A phenylalanine on a helix, beside a long exposed strand, is the landmark of this site on a phage protein from Weissella. The binder is an 81-residue miniprotein. All structures and binding effects described here are predicted by computation, not measured.

Target sequence: MKIKKSITINATSTTEDGKTIATFYASISGDGAGTNTSMNVADQELYEVNKSIVREDKAAFDKFVYEVEDDNN

Starting design: GRRLRAYITVTLYDENGNPLTKDNPDFKSAEVEIYIEYDGEKKRYVIPVDVDSDSSSATFELPAEYLSEDLKFKIRVRLTN

The predicted pose of the binder on its target:
Amino acid sequence: MKIKKSITINATSTTEDGKTIATFYASISGDGAGTNTSMNVADQELYEVNKSIVREDKAAFDKFVYEVEDDNN
Amino acid sequence: GRRLRAYITVTLYDENGNPLTKDNPDFKSAEVEIYIEYDGEKKRYVIPVDVDSDSSSATFELPAEYLSEDLKFKIRVRLTN
């Protein structure tokens, strides 16, 4: 039986004590046509204090999305 | 340190793009296999697919330490009869 899969990825960049700074979302279709990503800043003050780290997290998230997309095709 | 936490959800469809559900006569169950290579170690996880009347899906939490540049990640689906 042949099947197709789709993948969604939800990620959260948090402080050490667990407060959410930003969230990331990706949707990867099984045919490679519809990869979408987004980022939401949940707490602007935390983001401003933690910009470099959140940006590292975004880069790590994007790289992971790319890895999953390549494997999914 | 800080944590980046990720949840990966895999959703299954037939070859025509319709959701794979318990009403499909050719489908009984499935598992999602996750292969991770991290820090020189290889790990394999098997997550049963939750099949209901509307969809079939599995969710895997990727531990924060695995979101690194050296991570190799592979997803496979196995059908079980």

The binder's first strand pairs with the target's strand through backbone hydrogen bonds from target K4 to T14. Binder L62, L67, L71 and F73 gather around the landmark, target F64, while binder L20, F27 and L79 cover target M1. Each mutant is made from the working design, the best so far, and compared with it. Substituted positions always belong to the binder.

Mutant 1 has R to S at position 3, Y to S at 13 and F to V at 27. Computed binding goes down. Binder S3 adds a hydrogen bond to target T14, but S13 loses the tyrosine's packing against target K4, and V77 and L79 lose contacts at the target's N-terminus. Trimming both aromatic rings may leave that end poorly covered.

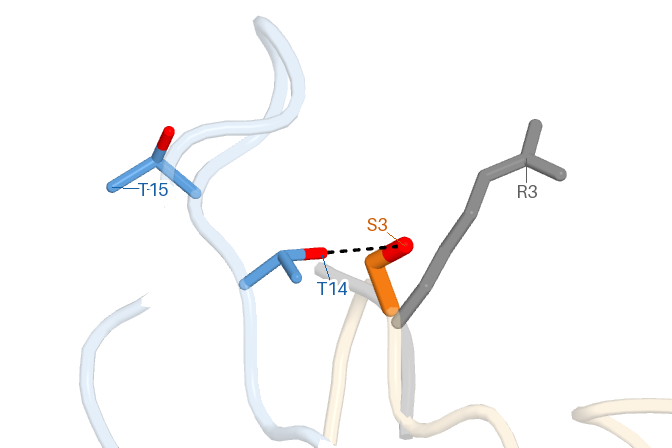
R to S at position 3 beside target T14 and T15, with the old side chain gray, the new one orange and target residues blue. The close-ups each come from a single predicted structure, whose polar contacts are dashed; the text goes by what most predictions agree on, which may be fewer bonds.

Mutant 2 has I to V at position 8, T to H at 11 and I to T at 75. The modelled interface improves. Binder V8 retains contact with target I9 and F64. Binder H11 keeps its strand pairing, lies against target I7 and T8, and hydrogen bonds to the latter. Binder T75 trades hydrophobic packing for hydrogen bonds to target K5. Better polar complementarity is a plausible cause, though no substitution is isolated. All three enter the working design.

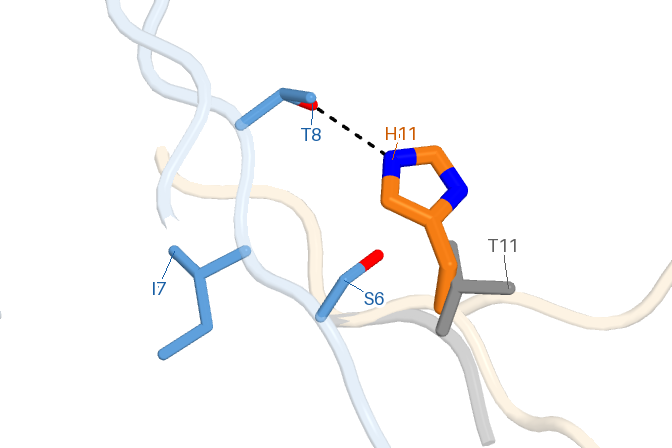
T to H at position 11, with target S6, I7 and T8.

Mutant 3 carries A to H at position 6, E to Q at 69 and V to L at 77. It is inferior by the score. Binder H6 reaches beyond target A11 to F61 and F64, perhaps at the cost of burying a polar ring. Elsewhere, hydrogen bonds to target K4 and S6 disappear.

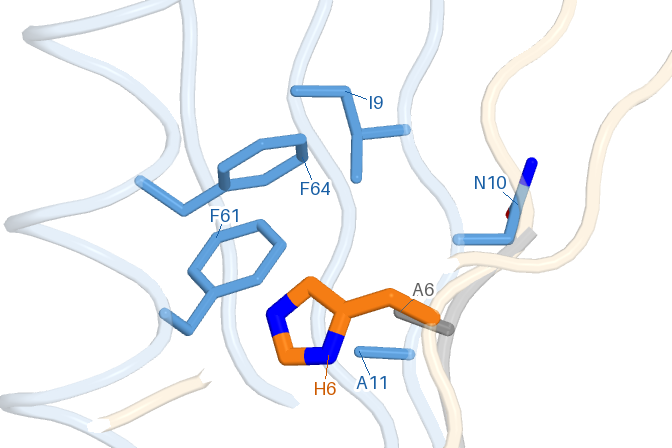
A to H at position 6, with target A11, F61 and F64.

Mutant 4 combines R to Y at position 5, S to A at 68 and E to Q at 69. Computed binding is essentially unchanged, so the working design stands. Either residue at position 5 holds target T12 through the backbone, and the two loop positions have little contact to lose.

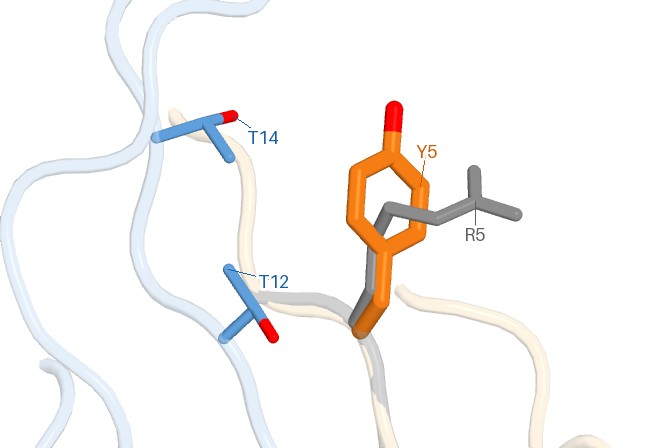
R to Y at position 5, with target T12 and T14.

Mutant 5 brings L to F at position 4, A to I at 6 and L to F at 71. It is predicted to bind more tightly. Binder F4 keeps the leucine's contacts with target F24 and D57 and adds A11, T12, S13 and F61. Binder I6 now reaches target F64, which F71 continues to touch. Together, the larger nonpolar side chains appear to fill the space between the target's strand and helix more fully. This becomes the working design.

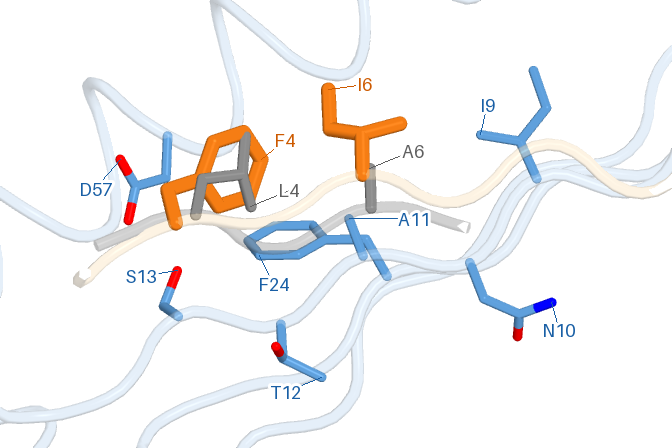
L to F at position 4 and A to I at 6, with target A11, S13, F24 and D57.

Mutant 6 has V to Q at position 8, D to W at 70 and R to Y at 76. The modelled interface deteriorates. Binder Q8 sets an amide against nonpolar target I7 and F64, and W70 gives up the aspartate's salt bridge to target K63. Either change could be responsible.

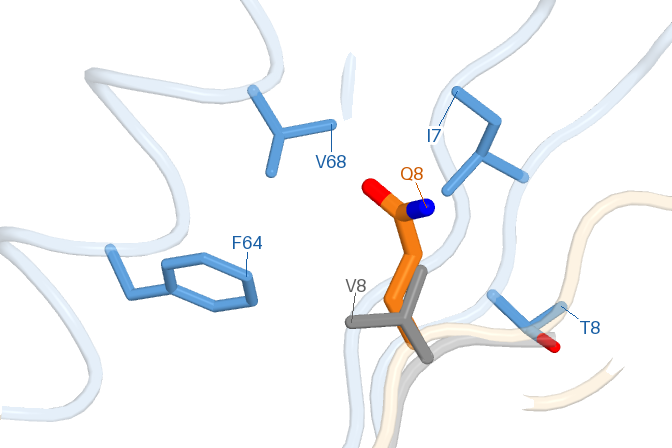
V to Q at position 8, with target I7, F64 and V68.

In mutant 7, L to D at position 12, S to T at 68 and V to E at 77 are together computed to be unfavorable. Binder D12 only grazes the target, as the leucine does, while E77 keeps target I3 and adds K5. Placing carboxylates beside that isoleucine probably costs more than nearby lysines repay. The salt bridge to target K63 also goes.

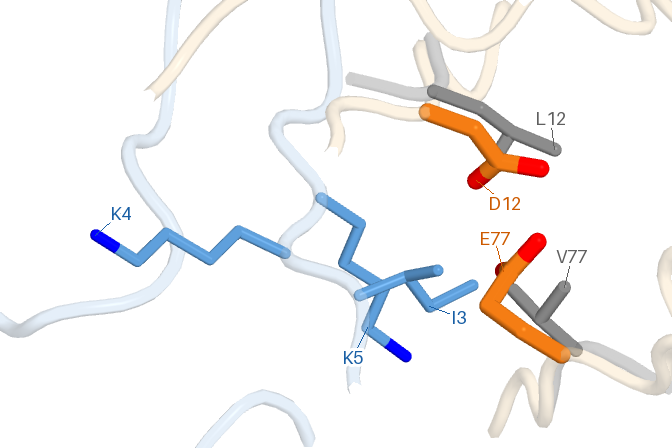
V to E at position 77 and L to D at 12, with target I3, K4 and K5.

Mutant 8 carries Y to L at position 7, L to E at 12 and K to F at 74. Computed binding goes down sharply. Binder L7 and F74 preserve the old contacts, E12 brings a charge against target I3, and L20 and L79 release target M1. These modest shifts do not fully explain so large a drop.

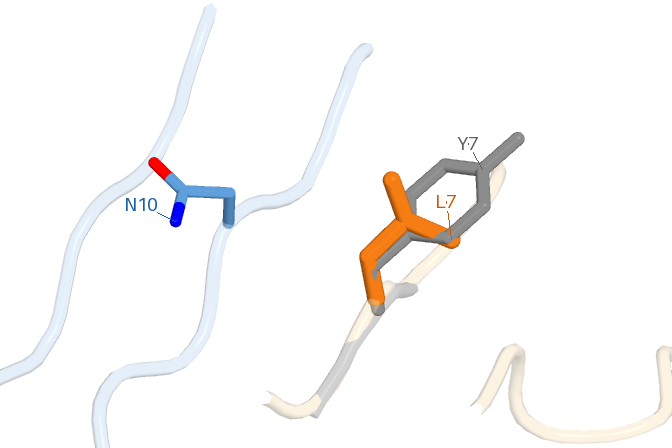
Y to L at position 7, with target N10.

Mutant 9 combines I to L at position 6, F to Y at 27 and K to R at 72. It is predicted to bind more weakly. Binder L6 adds target I9 and R72 forms a salt bridge with target D71, but Y27 leaves target M1. The lost packing, or the different branching at position 6, may outweigh those gains.

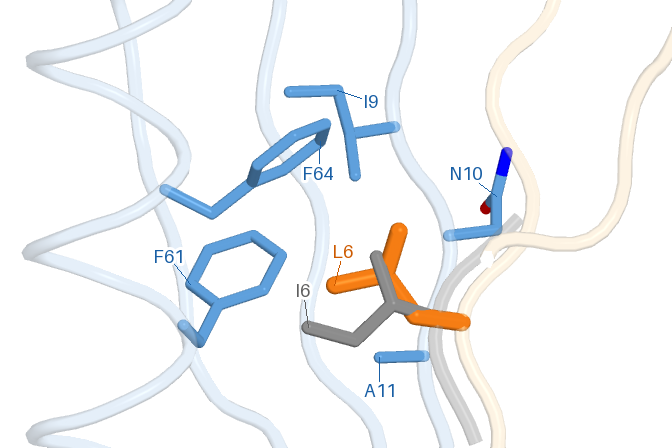
I to L at position 6, with target I9, A11 and F64.

Mutant 10 has R to I at position 3, F to Y at 4 and D to E at 26. It is inferior by the score. The pose shifts: binder I3 loses the backbone bond to target T14 and takes over much of the phenylalanine's pocket, while Y4 pairs with target T12. The start of the strand seems to slip out of register.

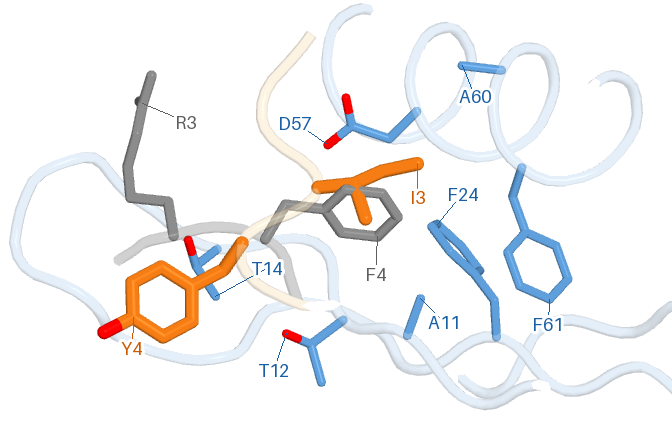
R to I at position 3 and F to Y at 4, with the old binder overlaid on the new pose near target T12, F24, D57 and F61.

Mutant 11 joins F to Y at position 4 with D to A at 26 and S to G at 68. The modelled interface deteriorates. Here binder Y4 stays in the pocket and hydrogen bonds to the target helix backbone, but no longer packs against target S13 or F61. Burying the hydroxyl may be costly, though coverage of target M1 and I3 also thins.

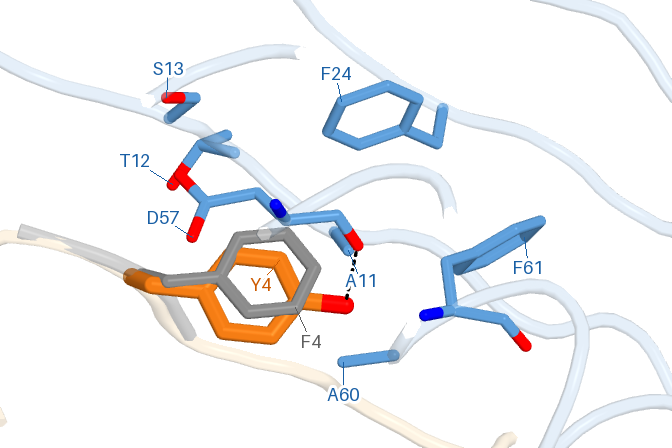
F to Y at position 4, with target F24, D57 and F61.

Mutant 12 brings Y to F at position 7, L to Y at 12 and K to F at 72. Computed binding goes down. Binder F7 still pairs with target N10, and Y12 settles against target I3 and K5. The added packing apparently fails to offset lost polar contacts with target S6, K63 and E67.

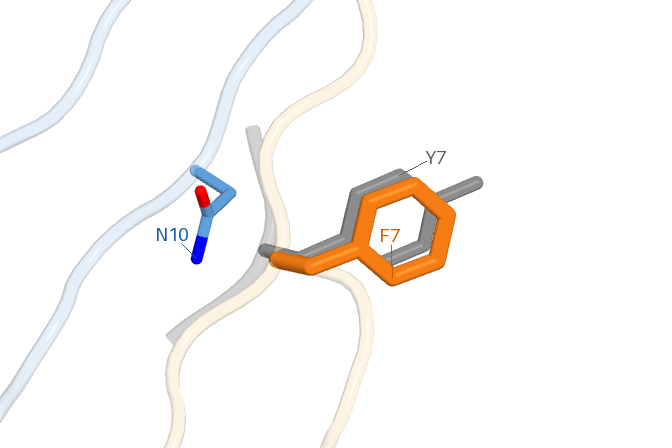
Y to F at position 7, with target N10.

Mutant 13 carries R to N at position 2, R to V at 3 and T to Q at 9. It is about level by the score and is not adopted. Binder N2 takes over contact with target I53 from position 3 and hydrogen bonds to target N50, while Q9 adds a bond to target T8. Such bonds may merely replace ones made with water.

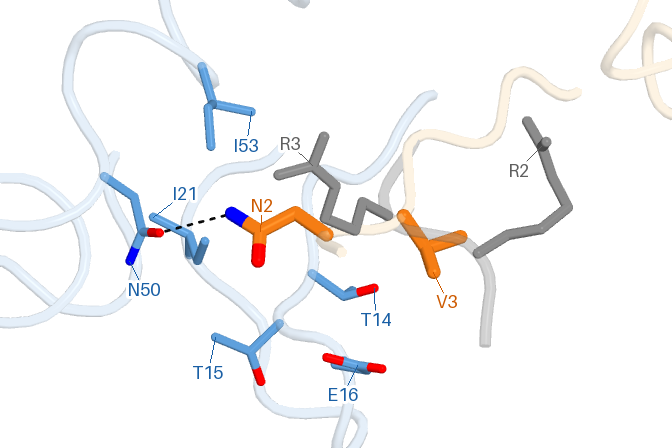
R to V at position 3 and R to N at 2, with target T14, N50 and I53.

Mutant 14 has I to W at position 6, H to N at 11 and F to W at 73. The set is computed to be unfavorable. Both tryptophans reach new helix residues, but binder F4 loses target F61 and binder L62 loses target F64, which suggests crowding. Binder N11 also lacks the histidine's hold on target T8.

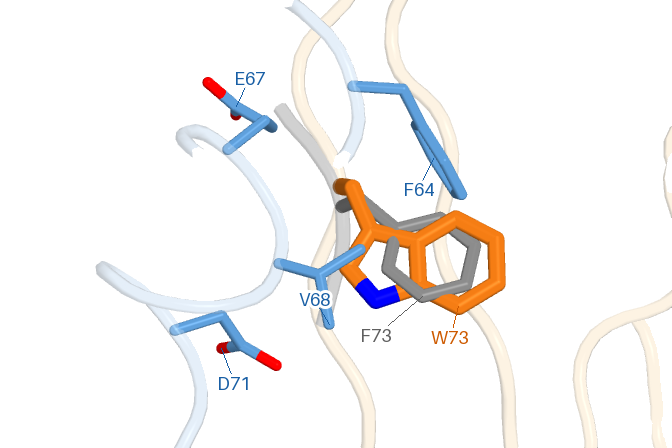
F to W at position 73, with target F64, E67, V68 and D71.

Mutant 15 combines Y to S at position 7, T to H at 9 and V to Q at 10. It is predicted to bind far more weakly. Binder S7 and H9 stay paired, and position 10 moves from target K5 to I7. However, binder R3 loses its backbone bond to target T14, and H11 releases target T8. Removing three good strand formers may loosen the whole edge.

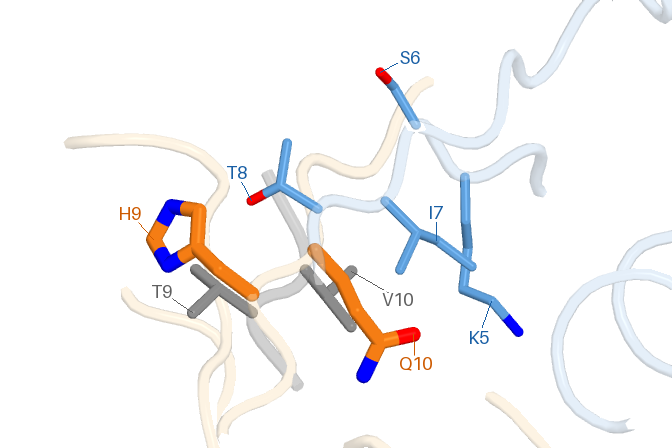
V to Q at position 10 and T to H at 9, with target K5 through T8.

Mutant 16 carries L to A at position 12, D to A at 26 and F to E at 27. The modelled interface deteriorates greatly. Binder A12 remains marginal and A26 still touches target M1, but E27 and L20 both lose that methionine. A charge in place of the ring likely disrupts its hydrophobic cover.

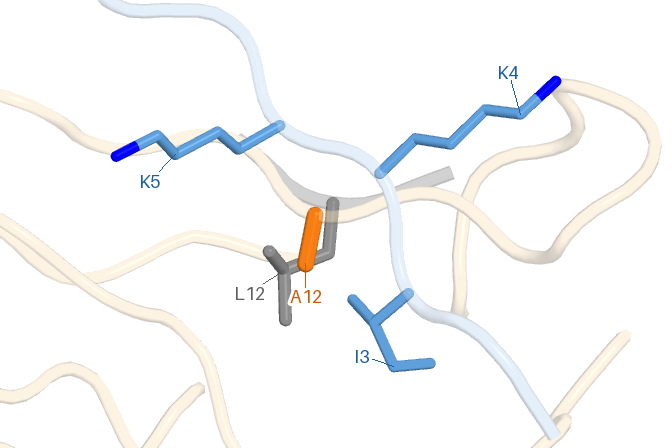
L to A at position 12, with target I3, K4 and K5.

Mutant 17 has T to S at position 9, N to I at 24 and D to F at 26. Computed binding goes down. Binder S9 stays paired, and I24 gains target M1 as F26 leaves it. Hydrogen bonds from binder Y13 and E15 to target S6 and K4 vanish, which may account for the decline.

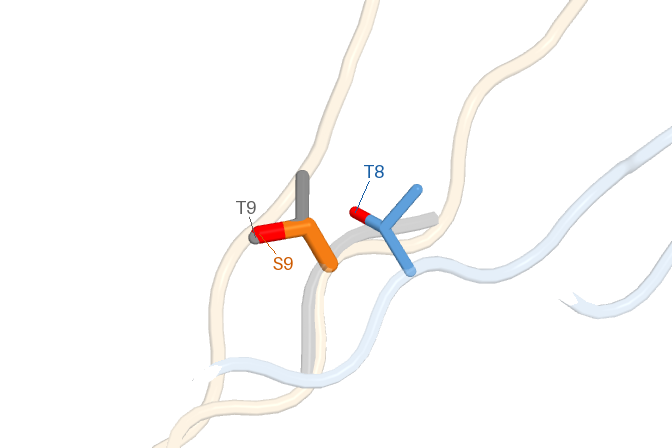
T to S at position 9, with target T8.

The best design overall is mutant 5, superior to the start by the score. It carries F4, I6, V8, H11, F71 and T75.

Final design: GRRFRIYVTVHLYDENGNPLTKDNPDFKSAEVEIYIEYDGEKKRYVIPVDVDSDSSSATFELPAEYLSEDFKFKTRVRLTN

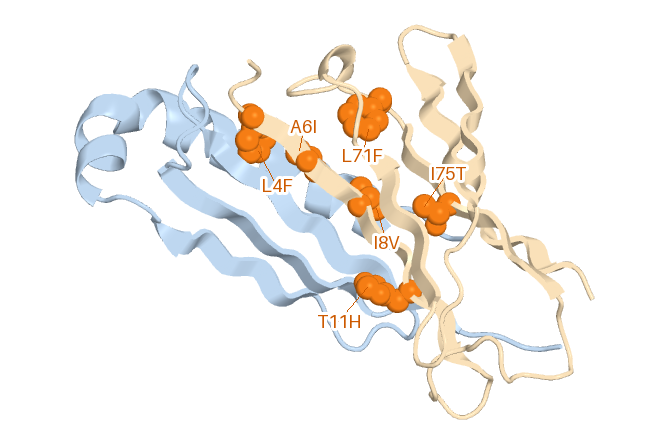
The final complex, with the target pale blue, the binder pale orange and side chains that differ from the start as orange spheres.

The predictions favor a binder that pairs its backbone with target K4 through T14, using the odd positions from 3 to 13 and retaining good strand formers in the middle. They favor nonpolar side chains facing the helix: phenylalanine at 4 against target F24 and F61, and isoleucine at 6, valine at 8 and phenylalanines at 71 and 73 around target F64. Polar groups fit where they have partners, as binder H11 has in target T8, T75 in target K5 and D70 in target K63. Target M1 and I3 are best served by hydrophobic cover from binder positions 20, 27, 77 and 79.

The predictions disfavor mutants with tyrosine at 4, polar residues at 6, 8 or 10, tryptophans at 6 and 73, or acids at 12, 27 or 77. Because the substitutions come in groups, each of these preferences is an inference.